Edits to a minibinder against an Acidobacteriota CopG domain protein

The target was the ribbon-helix-helix protein CopG domain-containing protein from unclassified Acidobacteriota.

Target sequence: MKPALVHFEPQQKQRLTRRARQHGKSFSHEVRNAVDLYLELPPETVEELEGLASAARQSIDRTIARLDDAIATVDRVLKRRGKKR

Starting binder sequence: NPNSKESKALKALKRAIADDVKKGVEKRVKKLQKIIEKAKFVDSKKIKQEAEDAHNNLFSNMLFVVELYESEELYEEQKKLFEKLKKQIEELP

A model of the two together, with the target as the first chain:
Amino acid sequence: MKPALVHFEPQQKQRLTRRARQHGKSFSHEVRNAVDLYLELPPETVEELEGLASAARQSIDRTIARLDDAIATVDRVLKRRGKKR
Amino acid sequence: NPNSKESKALKALKRAIADDVKKGVEKRVKKLQKIIEKAKFVDSKKIKQEAEDAHNNLFSNMLFVVELYESEELYEEQKKLFEKLKKQIEELP
Repeated sequence: MKPALVHFEPQQKQRLTRRARQHGKSFSHEVRNAVDLYLELPPETVEELEGLASAARQSIDRTIARLDDAIATVDRVLKRRGKKR
Repeated sequence: NPNSKESKALKALKRAIADDVKKGVEKRVKKLQKIIEKAKFVDSKKIKQEAEDAHNNLFSNMLFVVELYESEELYEEQKKLFEKLKKQIEELP
């Protein structure tokens, strides 16, 4: 209803514009959703959920490193056997 | 209801987190499936153990996704997938 002038960092504007396009919504709609999220969520709940998400991502990343090592080992073994005879 | 403003915003945050974690798990399940196929031809306790650890880790993270989605259908689907993967790993040399 009431306009306001707000400056965004270039990357913020780019990311919000991209999300608006993905959701089929206006840029202003995405900004209002972001503000609503910030104002309405208890800070401690956000911190808890983001902490759990971070732990999950770290767990998955450690698994990637181990799987990459395992793949290299398997490929090396199979290459030797393929050269046999 | 009017008391659900926190619930609406919280649900949106949970869904965003769940979508991101789910994508990460799905990419790694594809990699695990490739390892299982190759490992059928390799007698290595270490490779089998790594596949088991990866399975357990990925399933645990998918259960976190299920909790955030609050979806029994997703749970049953993922349980079947991960049970199949576990059996395949147990059958490795």

All structures and outcomes described here are computed predictions, and none was checked by experiment.

Design 1. Once p.Lys14Ile was in the sequence, predicted affinity was lower. Lys14, on the binder's first helix, had only grazed target Leu49. The isoleucine variant could not be placed on the target with confidence, so its contacts offered no explanation. The starting binder remained the parent sequence.

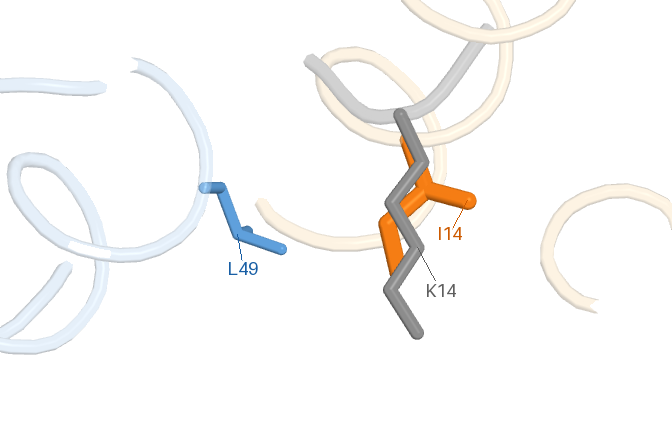
The p.Lys14Ile edit beside target Leu49, with the old side chain in gray, the new one in orange and the target in blue. In every panel, a dashed line is a polar contact in that particular model; a bond that most other predictions lack is treated as absent in the text.

Design 2. Applied to this binder, p.Asp20Glu was predicted to be neutral for binding the target. Binder Asp20, on the first helix, formed a salt bridge with target Arg57, and the longer glutamate kept it, suggesting that the pairing tolerated either reach. Binder Ser7 also gained a contact with target Glu40, but the edit was not kept.

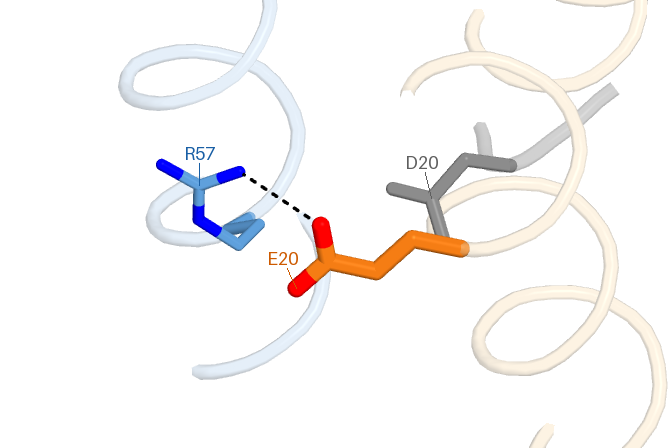
The p.Asp20Glu edit with target Arg57.

Design 3. The modelled interaction between the target and the p.Asn61Ile variant was essentially unaffected. Asn61, on the binder's second helix, had rested against target Ala56 and Ile60. No reliable bound arrangement emerged for the variant, leaving it unclear whether isoleucine could fill the same role. The parent sequence kept asparagine.

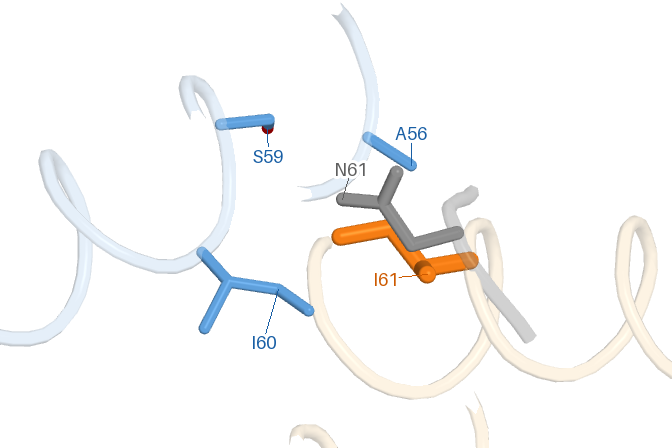
The p.Asn61Ile edit with target Ala56, Ser59 and Ile60.

Design 4. With p.Val42Met in place, predicted affinity was about the same. Val42, in the loop between the binder's first two helices, lay against target Val77 and Leu78, whereas methionine met target Val74 instead. One hydrophobic contact site appeared to substitute for another, and valine was retained.

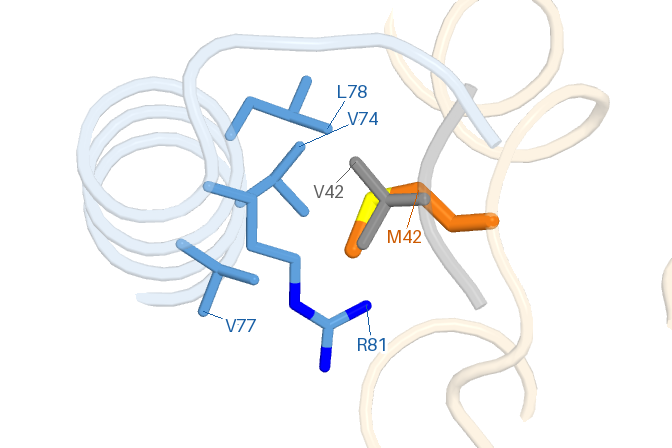
The p.Val42Met edit with target Val74, Val77, Leu78 and Arg81.

Design 5. The p.Lys31Arg edit was predicted to be neutral for binding. Lys31, on the binder's first helix, paired with target Asp68 and packed against target Leu67 and Ile71. Arginine preserved only the salt bridge. Packing was also lost between binder Ile47 and target Ala70, and between binder Asp53 and target Arg66. The charge pair may have mattered more than those contacts, and the edit was set aside.

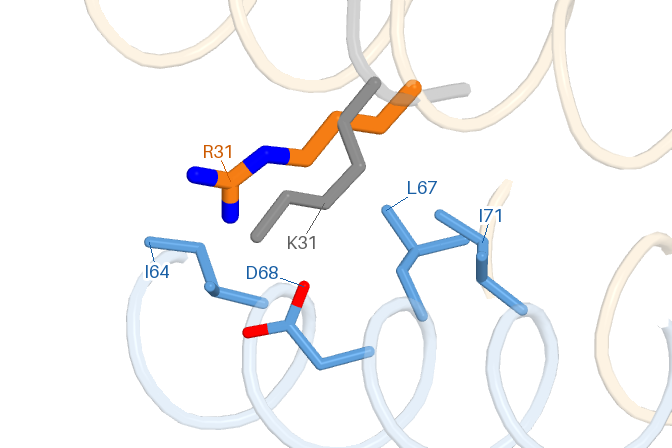
The p.Lys31Arg edit with target Ile64, Leu67, Asp68 and Ile71.

Design 6. The computed interaction between the target and the p.Lys5Tyr variant was little changed. Lys5, near the start of the binder's first helix, had brushed target Glu40, while tyrosine settled against target Asn33. The aromatic ring found a different partner without an evident advantage, so lysine stayed.

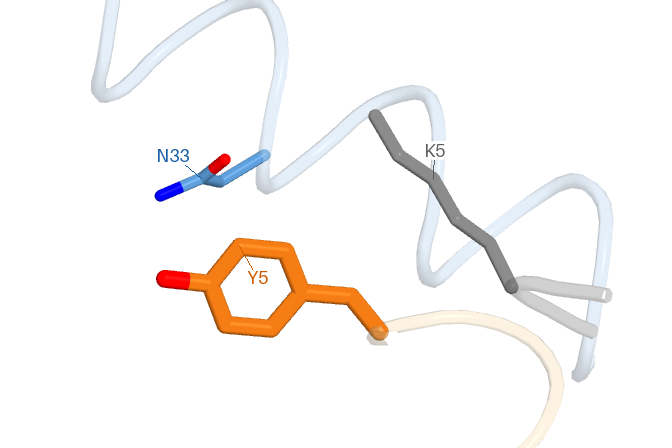
The p.Lys5Tyr edit with target Asn33, the old binder superimposed on the new pose.

Design 7. Once p.Val21Leu was in the sequence, predicted affinity was far higher. Val21, on the binder's first helix, had packed against target Ala56 alone. Leucine kept that contact and also reached target Arg57 and Ile60. Its extra carbon probably let it fill space along the target helix that valine left open, burying more nonpolar surface. Although binder Leu10 loosened from target Leu41, this design became the parent sequence.

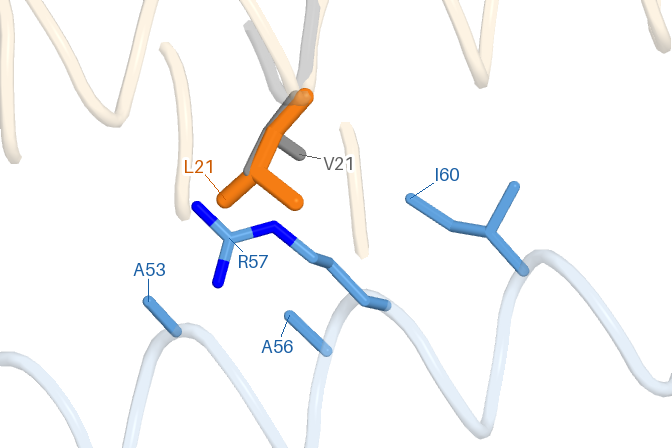
The p.Val21Leu edit with target Ala53, Ala56, Arg57 and Ile60.

Design 8. Applied to the new parent sequence, p.Lys14Arg was predicted to be detrimental to binding. Both lysine and arginine made only glancing contact with target Leu49, so the contacts did not explain the loss. Keeping the positive charge was evidently not enough, and lysine stayed, having outperformed both arginine and isoleucine.

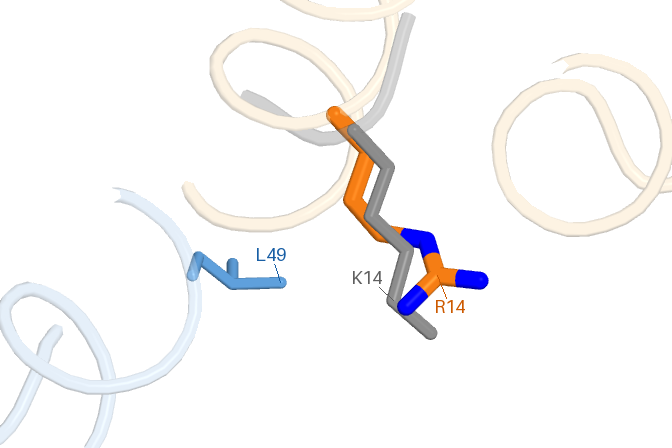
The p.Lys14Arg edit with target Leu49.

Design 9. The modelled interaction between the target and the p.Leu10Trp variant suffered greatly. Leu10, on the binder's first helix, lightly touched target Leu41, Thr45 and Leu49. Tryptophan pressed against all of them, while binder Lys5 lost its contact with target Glu40. The bulky ring may have disturbed the seating of this end of the helix despite its closer local packing. The edit was dropped.

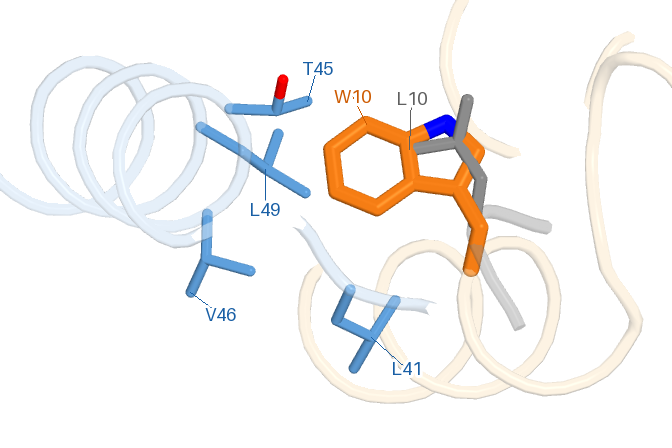
The p.Leu10Trp edit with target Leu41, Thr45, Val46 and Leu49.

Design 10. With p.Asn61Ile added to a binder that now carried Leu21, predicted affinity was lower. Binder Asn61 hydrogen-bonded to target Ser59 and lay against target Ile60; isoleucine touched both but could not make the bond. Elsewhere, binder Lys5 and Val25 lost their packing against target Glu40 and Ile60, respectively, and binder Arg28 lost a salt bridge to target Asp61. The starting binder lacked the hydrogen bond, which might explain why the same edit was neutral in design 3, though that variant's structure was uncertain. Asparagine stayed.

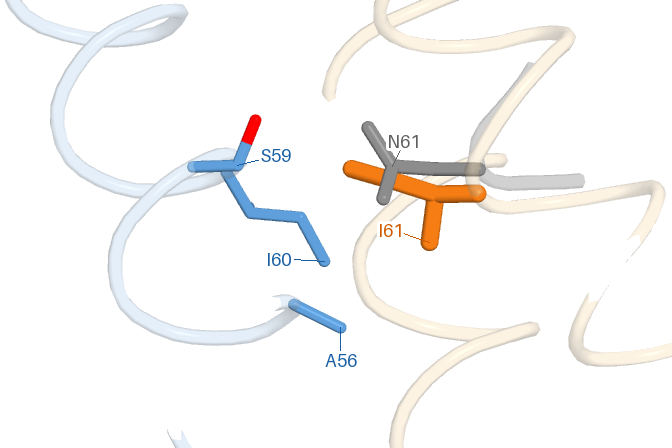
The p.Asn61Ile edit beside target Ala56, Ser59 and Ile60.

Design 11. The p.Glu50Thr edit was expected to be neutral for binding. Glu50, on the binder's second helix, formed a salt bridge with target Arg66, and the shorter, uncharged threonine simply rested against that residue. Binder Lys31 also gained packing against target Ile71. The bridge seemed either dispensable or offset by these contacts, and the edit was not carried forward.

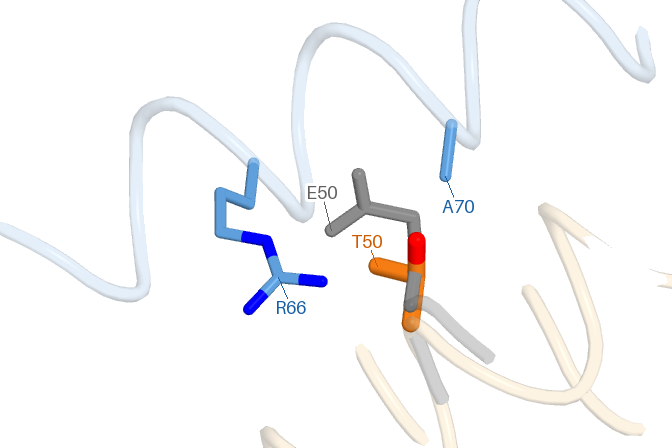
The p.Glu50Thr edit with target Arg66 and Ala70.

Design 12. The predicted interaction between the target and the p.Asp20Leu variant suffered. Leucine gave up the salt bridge to target Arg57 and found no lasting contact in return. Since glutamate had been tolerated in design 2, negative charge appeared to matter more here than exact length. Aspartate was retained.

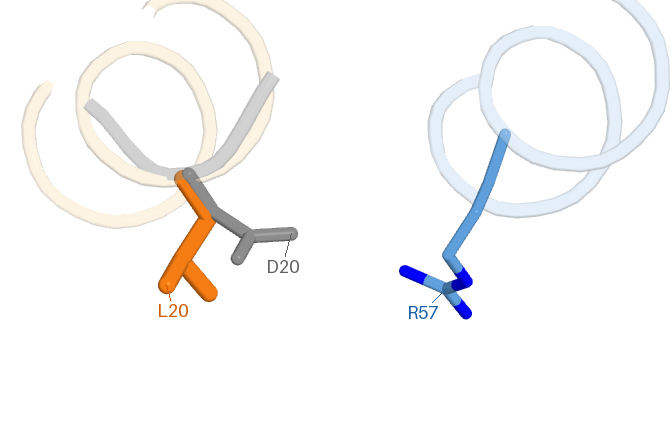
The p.Asp20Leu edit with target Arg57.

Design 13. Once p.Ile35Leu was in the sequence, predicted affinity was higher. Ile35, on the binder's first helix, had contacted target Leu67 and Ile71, whereas leucine sat against target Ala70 and Ile71. New packing also appeared between binder Lys38 and target Asp75, and between binder Glu50 and target Ala70. Isoleucine and leucine are the same size but branch differently, so the gain probably came from shape, perhaps aided by leucine's greater preference for helices. This design became the parent sequence.

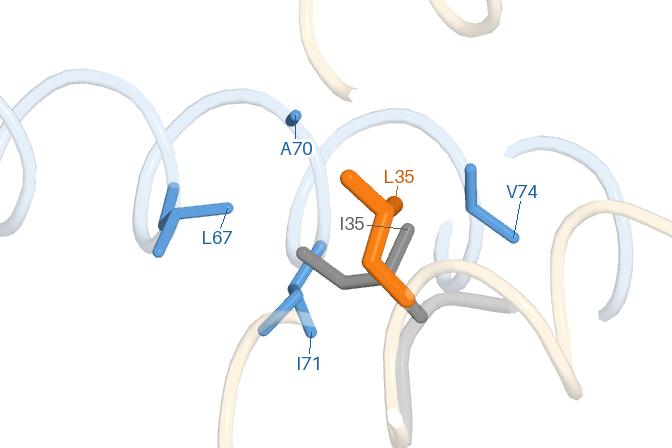
The p.Ile35Leu edit with target Leu67, Ala70, Ile71 and Val74.

Design 14. Applied to this binder, p.Arg28Gly was predicted to be beneficial for binding. Arg28, on the binder's first helix, had lain across target Ile60 and Ile64 and paired with target Asp61; glycine only skimmed target Ile64 and Leu67. However, binder Asp20 gained a backbone hydrogen bond with target Arg57, and binder Lys27 and Lys31 gained packing against target Ile64 and Leu67, respectively. Binder Asp53 lost packing against target Arg66. Removing the long side chain may have let the helices settle together, outweighing the lost contacts and glycine's usual cost to helix stability. The edit joined the parent sequence.

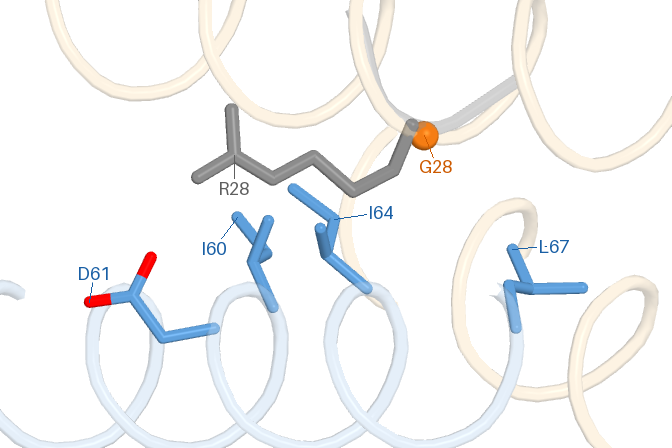
The p.Arg28Gly edit with target Ile60, Asp61, Ile64 and Leu67.

Design 15. The computed interaction between the target and the p.Tyr69Lys variant was largely unaffected. Neither side chain at this position on the binder's second helix made a persistent target contact, which probably explained the tolerance. Binder Leu10 picked up a contact with target Thr45, but the parent sequence stayed as it was.

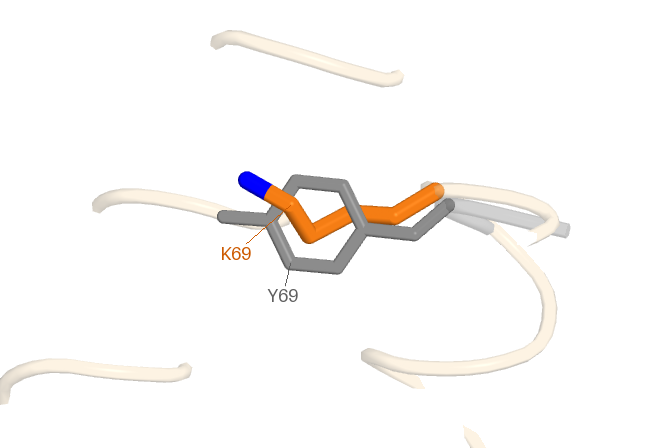
The p.Tyr69Lys edit, with no target residue near enough to be drawn.

Design 16. With p.Ala9Met in place, expected affinity was roughly unchanged. Ala9, on the binder's first helix, touched target Leu37 and Leu41, and methionine extended this to target Asp36 and Glu40. The added partners were acidic and may have offered little to a nonpolar side chain. Alanine was kept.

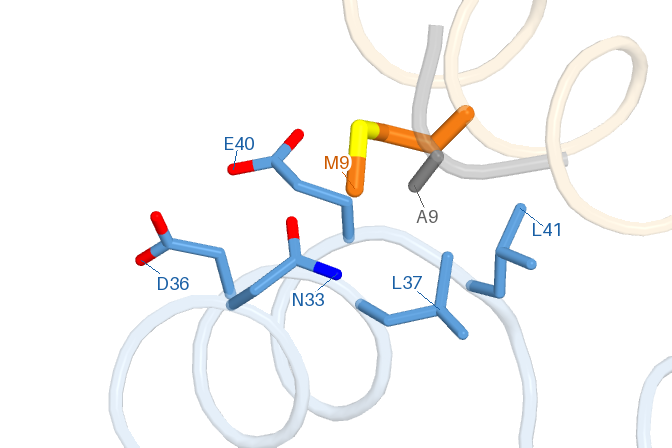
The p.Ala9Met edit with target Asn33, Asp36, Leu37, Glu40 and Leu41.

Design 17. The p.Phe41Tyr edit was predicted to be neutral for binding. Phe41, at the end of the binder's first helix, made a backbone hydrogen bond to target Arg81. Tyrosine, which adds a hydroxyl to the ring, lacked that bond and scarcely reached target Leu78. This peripheral bond appeared to contribute little, and the edit was left out.

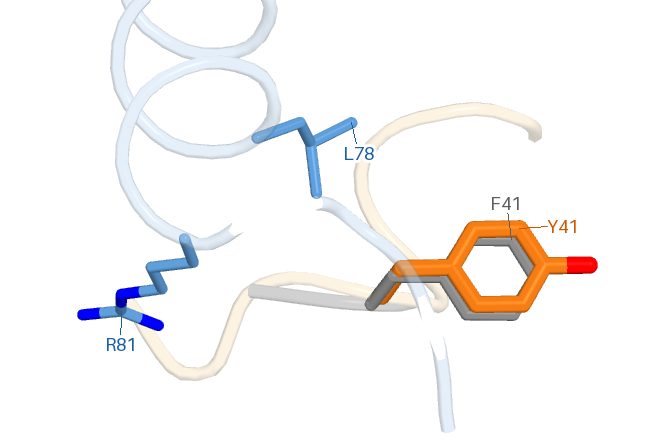
The p.Phe41Tyr edit with target Leu78 and Arg81.

Design 18. The modelled interaction between the target and the p.Asp53Tyr variant was about the same. Asp53, on the binder's second helix, formed a salt bridge with target Arg66, which tyrosine replaced with packing. An aromatic ring can lie favorably against arginine, so the exchange may have been even, much as in design 11. Aspartate stayed.

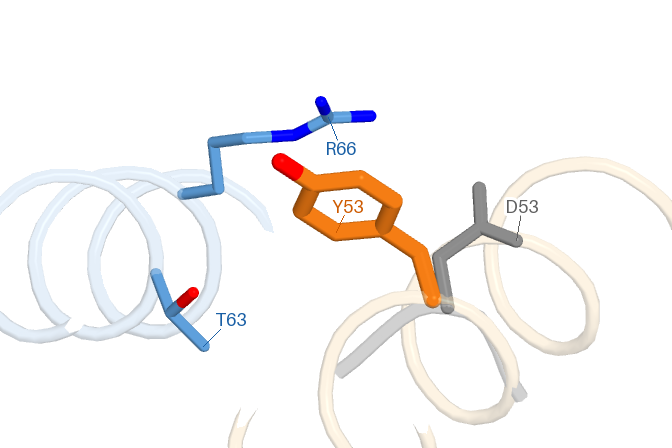
The p.Asp53Tyr edit with target Thr63 and Arg66.

Design 19. Once p.Asn57Gln was in the sequence, predicted affinity was essentially unchanged. Asn57, on the binder's second helix, hydrogen-bonded to target Ser59 and Thr63 and packed against the latter. The longer glutamine kept only the bond to Ser59, suggesting that the contact with Thr63 was not essential. The edit was not adopted.

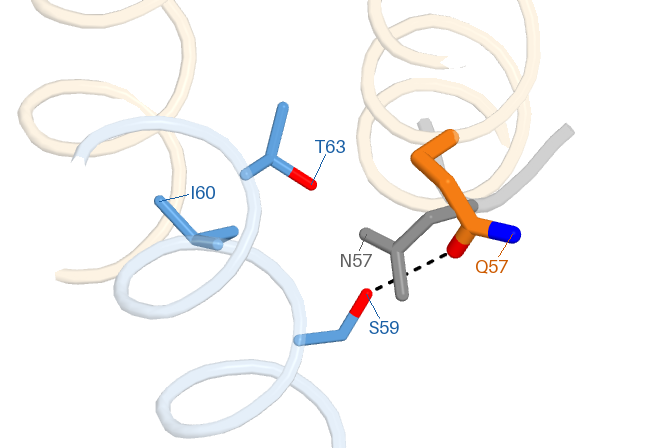
The p.Asn57Gln edit with target Ser59, Ile60 and Thr63.

The best overall was design 14, which combined p.Val21Leu, p.Ile35Leu and p.Arg28Gly. It was predicted to bind far better than the starting binder, and its interface was modelled with confidence.

Final binder sequence: NPNSKESKALKALKRAIADDLKKGVEKGVKKLQKLIEKAKFVDSKKIKQEAEDAHNNLFSNMLFVVELYESEELYEEQKKLFEKLKKQIEELP

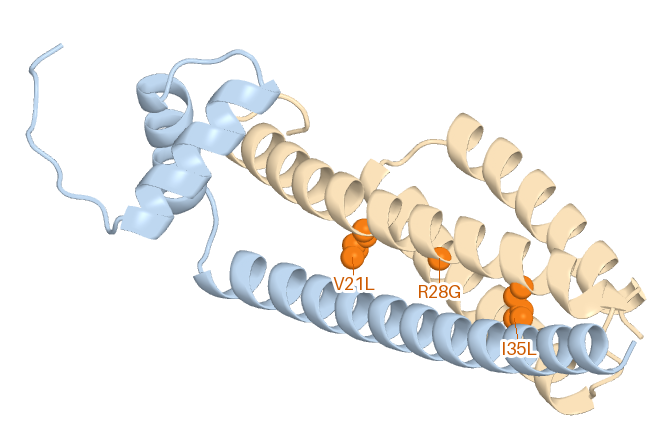
The whole final complex, with the target in pale blue, the binder in pale orange and side chains that differ from the start as orange spheres.

The predictions favored a binder that laid two helices along the target's hydrophobic stripe, from Leu37 to Leu78. Binder Ala9, Leu10, Leu13 and Ile17 covered one end; Leu21, Val25, Leu32, Leu35, Ala54, Leu58 and Phe64 the middle; and Val42 and Ile47 the other end, although many of these were never varied. The clearest preferences were leucine at binder position 21, against target Ala56, Arg57 and Ile60, and leucine at position 35, against target Leu67, Ala70 and Ile71. Between them, position 28 did better with glycine than arginine; other small residues were not tried.

Among polar contacts, the predictions favored an acidic side chain at binder position 20 for target Arg57 and, with Leu21 present, asparagine at position 61 for target Ser59. Binder Lys31 and Lys38 complemented target Asp68 and Asp75. Either acid facing target Arg66 could be replaced singly, but removing both was not examined. The choices to avoid, on these predictions, were tryptophan at binder position 10, isoleucine or arginine at 14, leucine at 20 and isoleucine at 61. Added contact alone was a poor guide to predicted binding, which seemed to depend more on each side chain fitting the space available.